Mutations in a nanobody designed against the ribosomal processing cysteine protease Prp

The target is the ribosomal processing cysteine protease Prp from the Terrabacteria group, possibly a single domain of it: MTTYYIERKTNEALIEVKGHAGCGTSGHDIVCAAISMACQMTANLIDKLDLRYNILDLVCEEGYFRLQVKTDNHVVLGIFDNLEEHLIELHSQYPKYLKMKK

The starting nanobody, numbered sequentially along the chain, is: QVQLQESGGGLVQAGGSLRLSCAASGSISRPIVMGWYRQAPGKQRELVAHSTTSGSPFYADSVKGRFTISRDNAKNTVYLQMNSLKPEDTAVYYCNALYLNDDDDAEHYWGQGTQVTVSS

Predicted complex (target, then binder):
């Protein structure tokens, strides 16, 4: 089971993912692998595009992912939105593997 | 009962160096993240740096190139080497450790804080 949490404020946004999936890969099921890859690719993309100045916090570890960003850069916000959209879709398709934390 | 013991703060001249350390005890599990936050008078607490169990560092922009975080997983201890200190680095520095419990909560634990004062 993987839990995800999304928080949006006026100038900041946060995604936190924890449980069987997070950052990095291990011998988990296909859904956990998809979640972990999405988190890792999101963090790597921000770094490769030289957008690290918009990152307020980043933790990337097996079983835990945290990304907090400033929302004043539309490229960073778009990358954040992309991850959120994929987590929501995975939650819809695989409710036994992924749940939203309130 | 996780406990964090900080040390290494003090008064130093601008351009000087300090090394902070923080040891975590009271749990069988290892914290997945250990790091440092700081709070200057009248300001919000801000992240300075942290390190994961695998040793991946993260630094706030204001300290990159000047501060180095390191971690000894065997001792559950994190170190912050602070070089080229500036008066704006003056703050109370708080150790933070993040633990994952069994289910779904990430729990943060905080030290009592250590004062760092940088004089011109």
């Amino acid at each position: 089971m993987t839990t995800y949490y999304i928080e949006r404020k006026t100038n900041e946004a946060l995604i936190e993912v924890k449980g069987h999936a997070g950052c990095g890969t291990s011998g988990h099921d296909i859904v956990c692998a998809a979640i972990s890859m999405a988190c890792q690719m999101t963090a790597n993309l921000i770094d490769k595009l030289d957008l690290r100045y918009n990152i307020l916090d980043l933790v990337c570890e097996e079983g835990y992912f945290r990304l907090q960003v400033k929302t004043d850069n539309h490229v960073v916000l778009g990358i954040f939105d992309n991850l959120e959209e994929h987590l929501i879709e995975l939650h819809s398709q695989y409710p036994k593997y992924l749940k939203m934390k309130k | 009962q996780v406990q964090l013991q900080e040390s290494g703060g003090g008064l130093v001249q601008a351009g000087g160096s300090l090394r902070l350390s923080c040891a975590a005890s009271g749990s069988i599990s290892r914290p997945i993240v250990m790091g440092w936050y700081r709070q200057a008078p009248g300001k919000q607490r801000e992240l300075v740096a942290h390190s994961t169990t695998s040793g991946s560092p993260f630094y706030a922009d204001s300290v990159k190139g000047r501060f180095t975080i390191s971690r000894d997983n065997a001792k559950n201890t994190v170190y912050l080497q602070m070089n080229s200190l500036k008066p704006e680095d003056t703050a109370v520095y708080y150790c933070n450790a993040l633990y994952l419990n069994d289910d779904d909560d990430a729990e943060h634990y905080w030290g009592q804080g250590t004062q760092v004062t940088v004089s011109s």

All structures, and all judgments of whether a mutation raises, lowers or preserves binding, are computed rather than measured.

The first design is mutant Thr52Phe/Asp104Glu; its predicted target binding is greatly diminished. In the starting nanobody, Thr52 of CDR2 rests against target Glu61 and hydrogen-bonds to it, while Asp104 of CDR3 only grazes target Thr3, Lys18 and Lys101. The mutant cannot be placed reliably on the target. Phenylalanine adds bulk and removes the hydroxyl, making it the likelier cause, although the mutations are not separated.

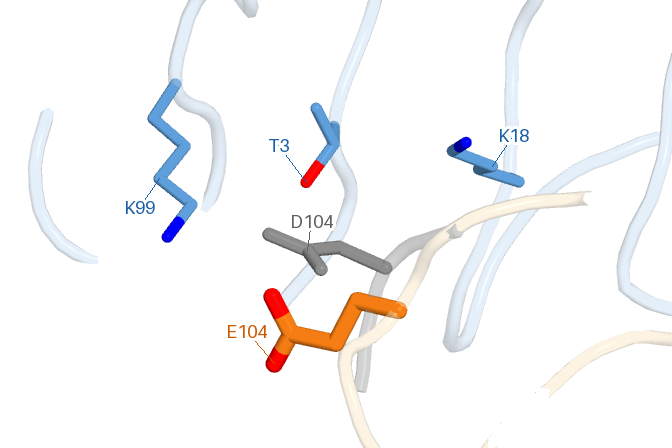
Asp104Glu overlaid on the parent pose near target Thr3, Lys18 and Lys99, with the old side chain gray, the new one orange and target residues blue. In every panel, a dashed line is a polar contact in that particular model; only those that persist from model to model count as bonds in the text.

What Ile32Val/Leu98Arg/Ala106Ile is predicted to do to binding is strengthen it. All three original residues lie against target Tyr64. Val32 in CDR1 and Ile106 in CDR3 keep that contact, and binder Val33 joins them. Arg98, in CDR3, forms a salt bridge with target Asp57 and a hydrogen bond with Tyr64, despite approaching the like charge of target Arg66. The new polar bonds and a larger hydrophobic group beside the ring may both contribute. This design becomes the parent sequence.

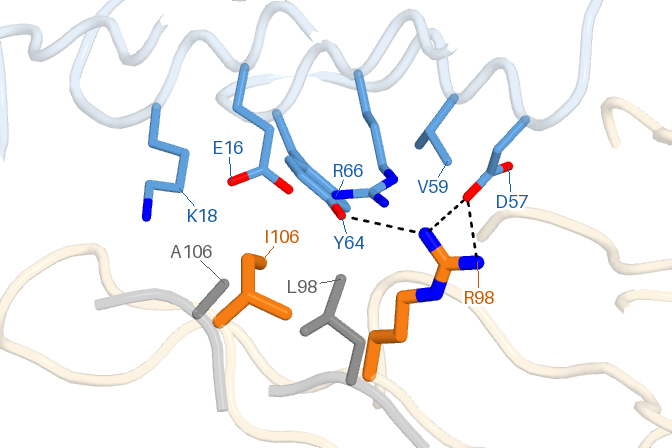
Leu98Arg and Ala106Ile with target Asp57, Tyr64 and Arg66.

When Ser54Tyr/Ile106Asn is applied, modelled contact with the target should weaken sharply. No credible complex emerges. In the parent, Ser54 of CDR2 hydrogen-bonds to target Glu61 and Ile106 leans on target Tyr64. A large ring in place of a small donor, or a polar amide in place of a hydrophobic contact, could each be disruptive.

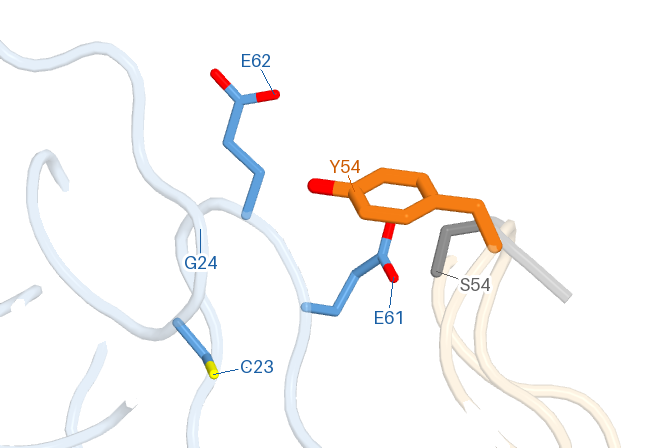
Ser54Tyr overlaid on the parent pose near target Glu61 and Glu62.

Val33Leu/Thr53Ser makes predicted binding much weaker, leaving no dependable pose. Val33 of CDR1 sits against target Val59 and Tyr64, whereas Thr53 of CDR2 scarcely reaches target Glu61. Crowding by the longer leucine is plausible, but a contribution from the serine cannot be excluded.

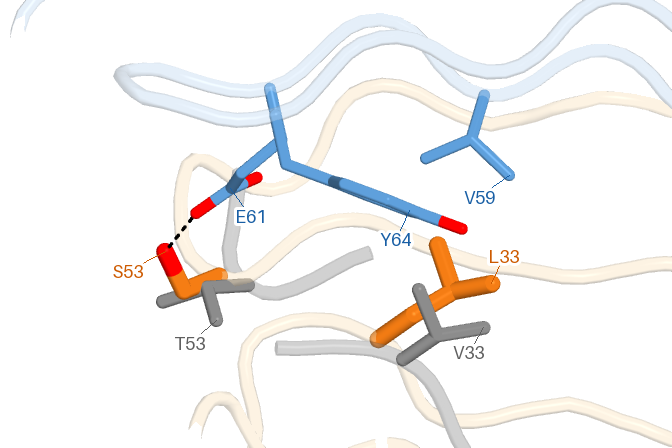
Val33Leu and Thr53Ser with target Val59, Glu61 and Tyr64.

The Leu100Gln variant is expected to gain affinity for the target. In the parent, Leu100 of CDR3 only brushes target Gly63; the glutamine hydrogen-bonds to the backbone of that loop residue. Glycine offers no side chain to pack against, so an amide that engages its main chain probably suits the site better. The variant becomes the parent sequence.

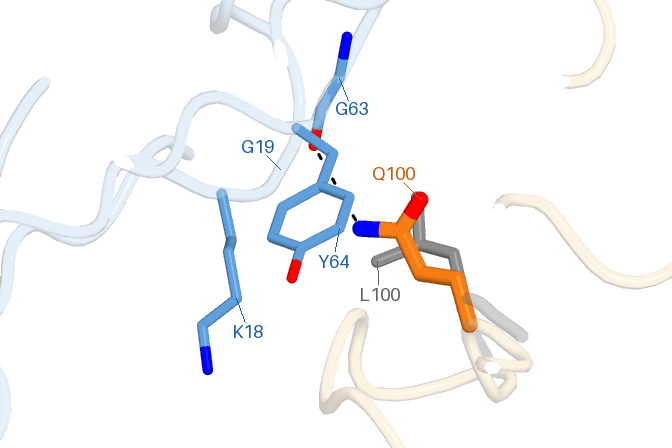
Leu100Gln with target Gly63 and Tyr64.

The Thr52Gly/Phe58Lys change is predicted to hurt binding severely, and the placement of the nanobody becomes uncertain. Glycine removes the side chain that bonds to target Glu61. Lysine puts a flexible, charged group where Phe58 of CDR2 lies across target Ile55, Leu56, Asp57 and Leu58, a largely hydrophobic stretch. Either loss might be enough.

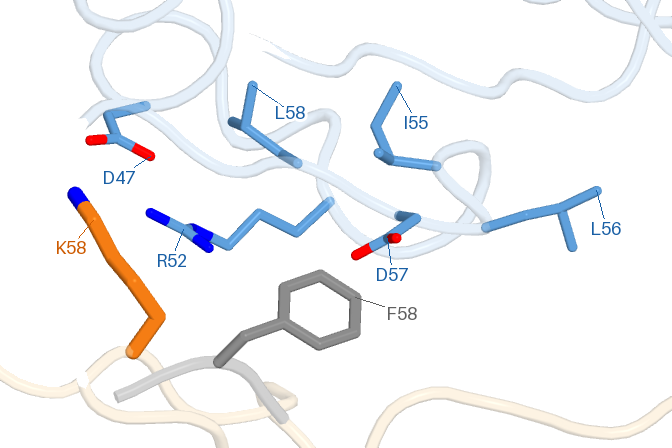
Phe58Lys with target Arg52, Ile55, Leu56, Asp57 and Leu58.

For mutant Thr52His/Phe58Ile/Arg98Lys, computed binding is greatly diminished, with no trustworthy pose. The mutations disturb the parent's hydrogen bond to target Glu61, its aromatic contact along target Ile55 to Leu58, and its arginine linking target Asp57 and Tyr64. Lysine preserves the charge but has fewer hydrogen-bond donors. The individual effects cannot be distinguished.

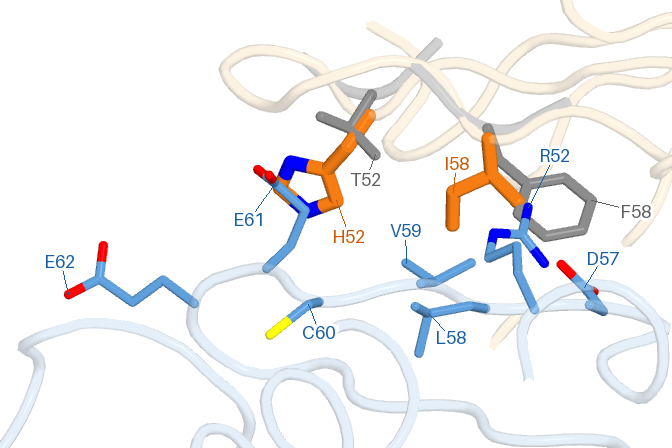
Phe58Ile and Thr52His overlaid on the parent pose near target Asp57, Leu58 and Glu61.

The predicted effect of Val32Ile/Thr53Lys is to strengthen binding. The restored Ile32 reaches target Glu61 as well as Tyr64, and binder Ser54 gains a backbone hydrogen bond to Glu61. Meanwhile, Tyr64 loses its contact with binder Val33 and its hydrogen bond to binder Arg98. Lys53, like the threonine before it, hardly touches Glu61, though its charge may complement this acidic region from a distance. Neither mutation can be credited alone, and both enter the parent sequence.

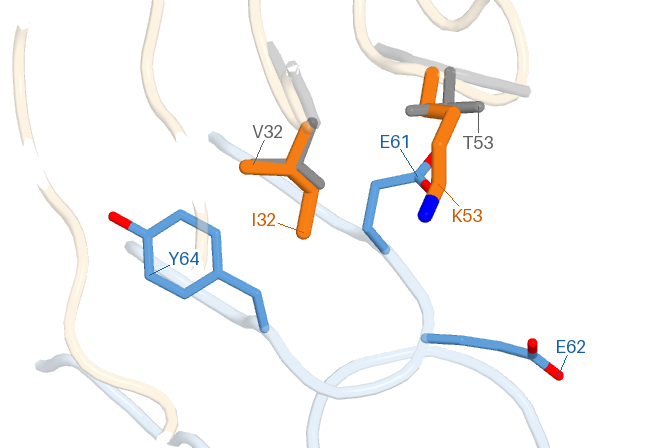
Val32Ile and Thr53Lys with target Glu61, Glu62 and Tyr64.

With Thr52Ile/Ser54Lys applied, the modelled association should weaken greatly. Both parent hydroxyls hydrogen-bond to target Glu61. Ile52 only skims target Val59, Cys60 and Glu61, and Lys54 keeps just the backbone hydrogen bond, forming no salt bridge. This suggests that a nearby positive charge cannot replace short, well-positioned donors.

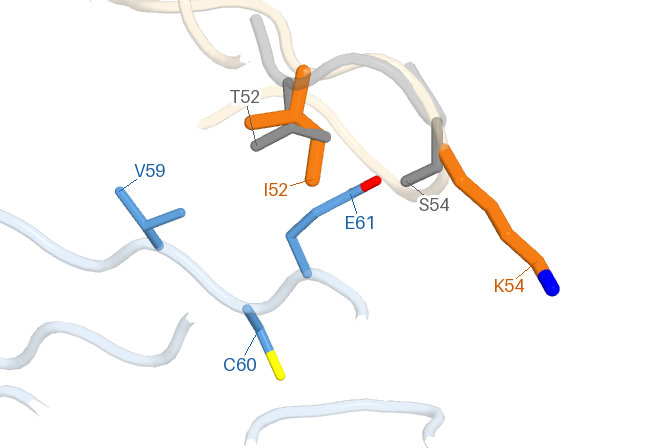
Thr52Ile and Ser54Lys with target Val59, Cys60 and Glu61.

Ile32Trp/Tyr59Glu/Gln100Val makes expected binding far weaker. Trp32 retains the contacts with target Glu61 and Tyr64, and Glu59 in CDR2 makes a backbone hydrogen bond to target Arg52, which the tyrosine barely reached. Val100 exchanges the hydrogen bond to target Gly63 for packing on Tyr64. Elsewhere, binder Asp105 loses its salt bridge to target Lys18 and binder Ser54 its backbone bond to Glu61. These losses appear to outweigh the gains, which include a backbone bond between binder Asp104 and Lys18.

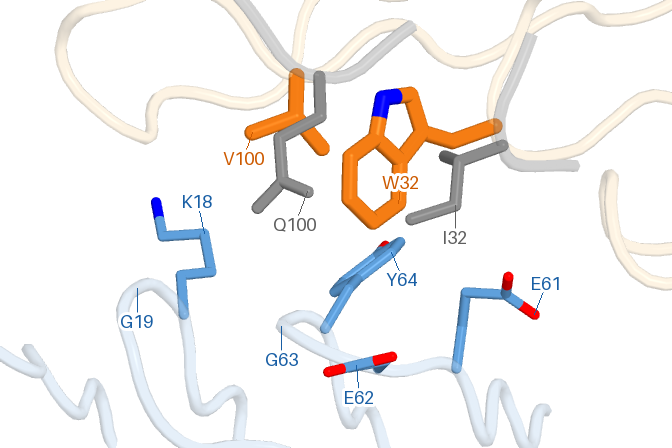
Ile32Trp and Gln100Val with target Lys18, Glu61, Gly63 and Tyr64.

The Phe58Trp/Gln100Tyr variant is predicted to lose affinity. Trp58 touches target Arg52, Ile55 and Leu58 but gives up Leu56 and Asp57. Tyr100 preserves the hydrogen bond to the target Gly63 backbone and adds contact with target Lys18, while binder Asp104 leaves target Gly19. A poorer fit of the larger ring at position 58 is one explanation, though the tyrosine may share responsibility.

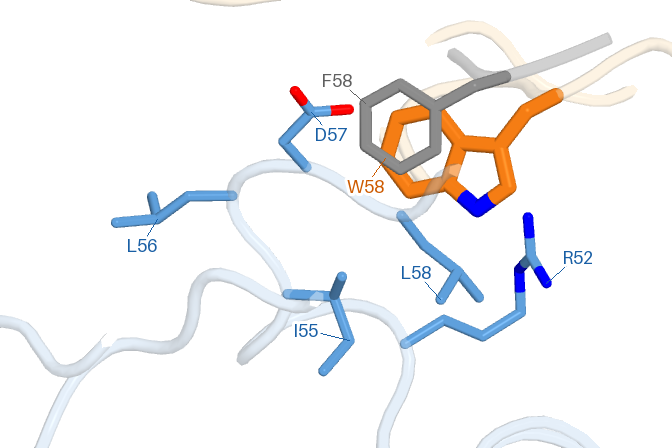
Phe58Trp with target Arg52, Ile55, Leu56, Asp57 and Leu58.

The Phe58Met change hurts predicted binding. Methionine still meets target Ile55, Asp57 and Leu58 but misses Leu56, and binder framework residue Leu47 loses contact with Asp57. Separating the like charges of binder Lys64 and target Arg52 does not compensate. A flexible hydrophobic chain seems to cover this surface less well than the flat phenyl ring.

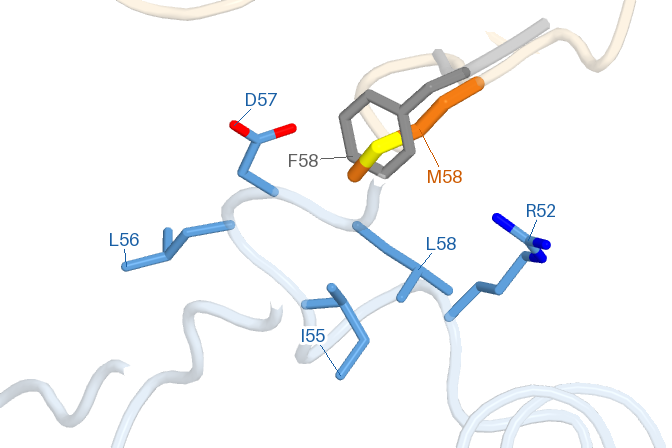
Phe58Met with target Ile55, Leu56, Asp57 and Leu58.

In mutant Ser54Tyr, modelled target binding is greatly diminished. The tyrosine lies against target Glu61 and keeps the backbone hydrogen bond, but the side-chain bond is gone, presumably because its hydroxyl sits too far from the main chain. This mutation could by itself account for the earlier Ser54Tyr/Ile106Asn result.

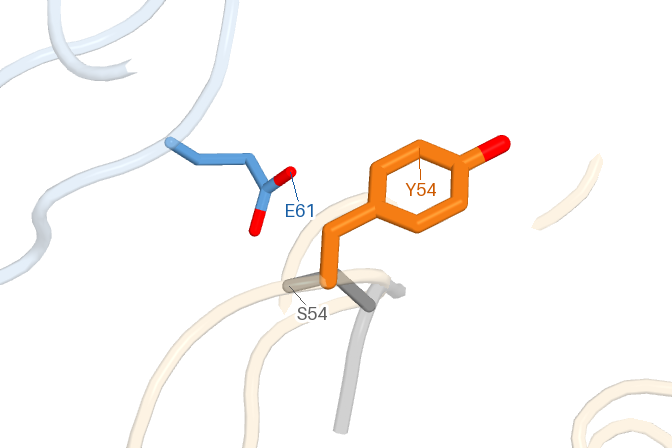
Ser54Tyr with target Glu61.

What Val33Gln/Lys53Arg/Ile106Val does to computed binding is weaken it markedly, and no convincing pose results. Glutamine places a longer, polar group where Val33 meets target Val59, and Val106 offers less surface to target Tyr64. Arginine keeps the charge at a position that hardly touches the target. The least conservative mutation, Val33Gln, is the natural suspect but is not tested alone.

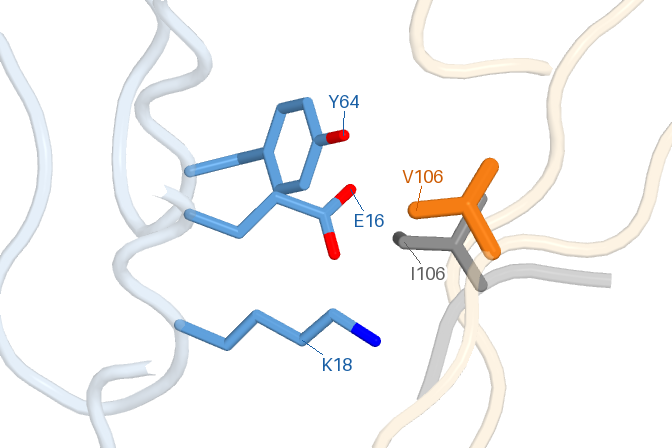
Ile106Val with target Glu16, Lys18 and Tyr64.

When Tyr59Asn is applied, predicted binding should persist about unchanged. Tyr59 makes only a glancing contact with target Arg52, and the asparagine has no consistent contact, so this side chain probably contributes little. The parent sequence is retained.

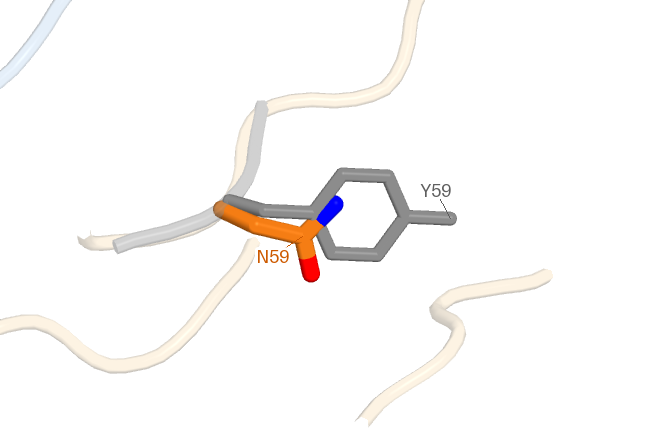
Tyr59Asn, with no target residue close enough to be drawn.

Phe58Ile makes predicted binding much weaker. Isoleucine contacts target Arg52, Ile55 and Leu58 but loses Leu56 and Asp57. New backbone hydrogen bonds, from binder Lys53 to target Glu61 and from binder Ser56 to Arg52, do not make up the difference. Together with the methionine result, this suggests that shape matters here in addition to hydrophobicity.

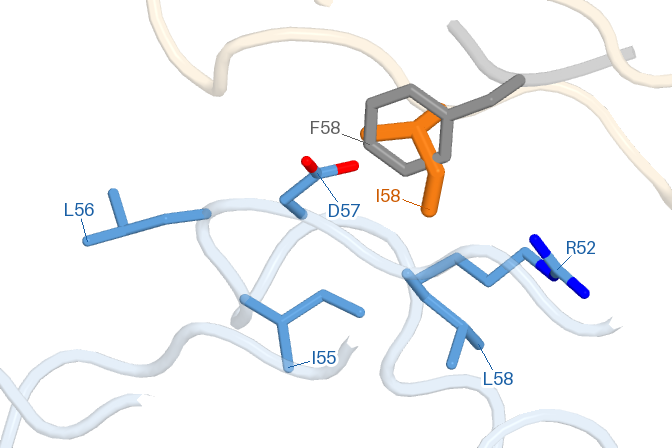
Phe58Ile with target Arg52, Ile55, Leu56, Asp57 and Leu58.

The Ile32Phe/Ser54Gly/Arg98Met variant is expected to lose much of its affinity, and its pose is unreliable. Glycine lacks the hydroxyl that bonds to target Glu61, methionine cannot form the salt bridge to target Asp57, and phenylalanine adds bulk beside target Glu61 and Tyr64. Any of these could contribute.

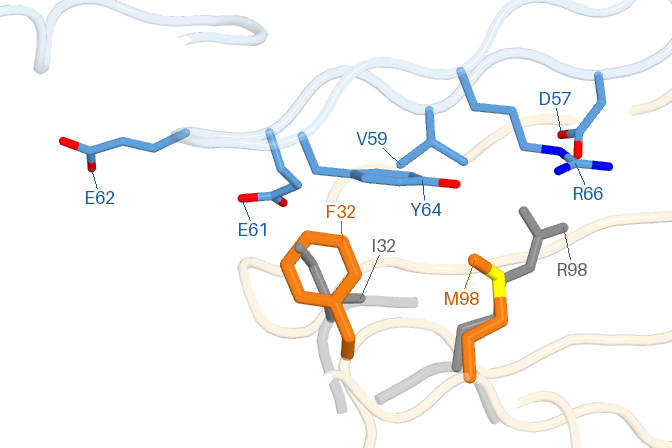
Ile32Phe and Arg98Met with target Asp57, Glu61, Tyr64 and Arg66.

The Ile32Gly/Ser54Leu/Arg98Gln change is predicted to hurt binding badly, again without a well-defined complex. It removes the side chain lying on target Glu61 and Tyr64, a hydroxyl bonded to Glu61, and the charge paired with target Asp57. Avoiding repulsion from target Arg66 apparently does not offset the combined losses.

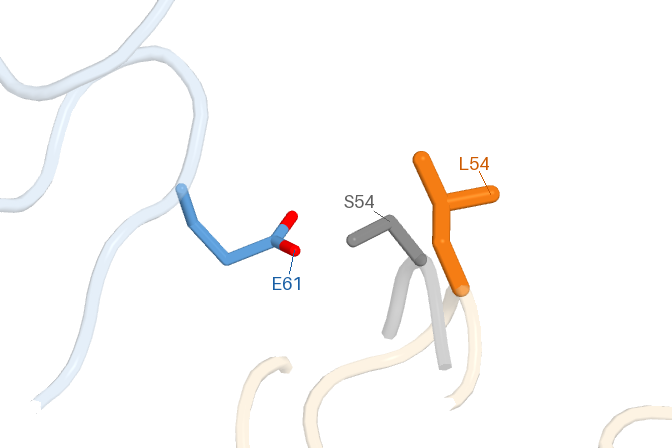
Ser54Leu overlaid on the parent pose beside target Glu61.

The best design overall carries Thr53Lys/Leu98Arg/Leu100Gln/Ala106Ile, with position 32 returned to isoleucine. It has a confidently modelled interface and is predicted to bind far better than the starting nanobody. Its sequence is: QVQLQESGGGLVQAGGSLRLSCAASGSISRPIVMGWYRQAPGKQRELVAHSTKSGSPFYADSVKGRFTISRDNAKNTVYLQMNSLKPEDTAVYYCNARYQNDDDDIEHYWGQGTQVTVSS

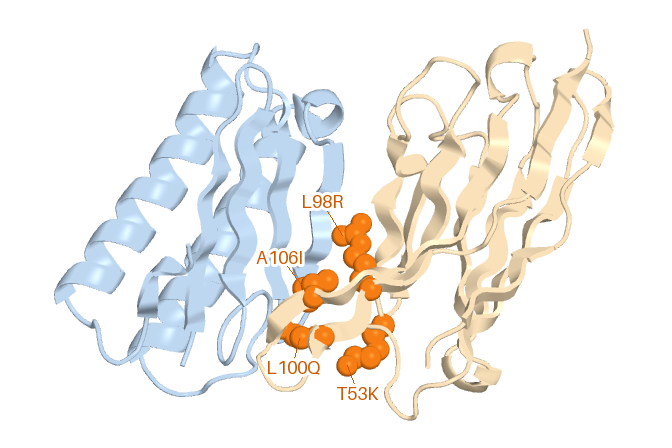
The final complex, with the target pale blue, the binder pale orange and side chains that differ from the start as orange spheres.

For this target, the predictions favor phenylalanine at binder position 58, lying across target Ile55 to Leu58, and short hydroxyl side chains at 52 and 54 that bond to target Glu61. Single mutations support Phe58 and Ser54, as well as Gln100, whose amide reaches the target Gly63 backbone. Evidence from combined mutations favors Arg98 opposite target Asp57, Lys53 near Glu61, and moderate, branched hydrophobic residues, with Ile32 and Ile106 on target Tyr64 and Val33 on target Val59. Binder His50, bonded to target Asp57 and the Leu58 backbone, and binder Asp105, paired with target Lys18 and Lys101, also carry the modelled interface but are never varied. Position 59 tolerates asparagine. The predictions argue against losing the small hydroxyls around Glu61, lengthening Val33, or replacing Phe58, even with another hydrophobic residue.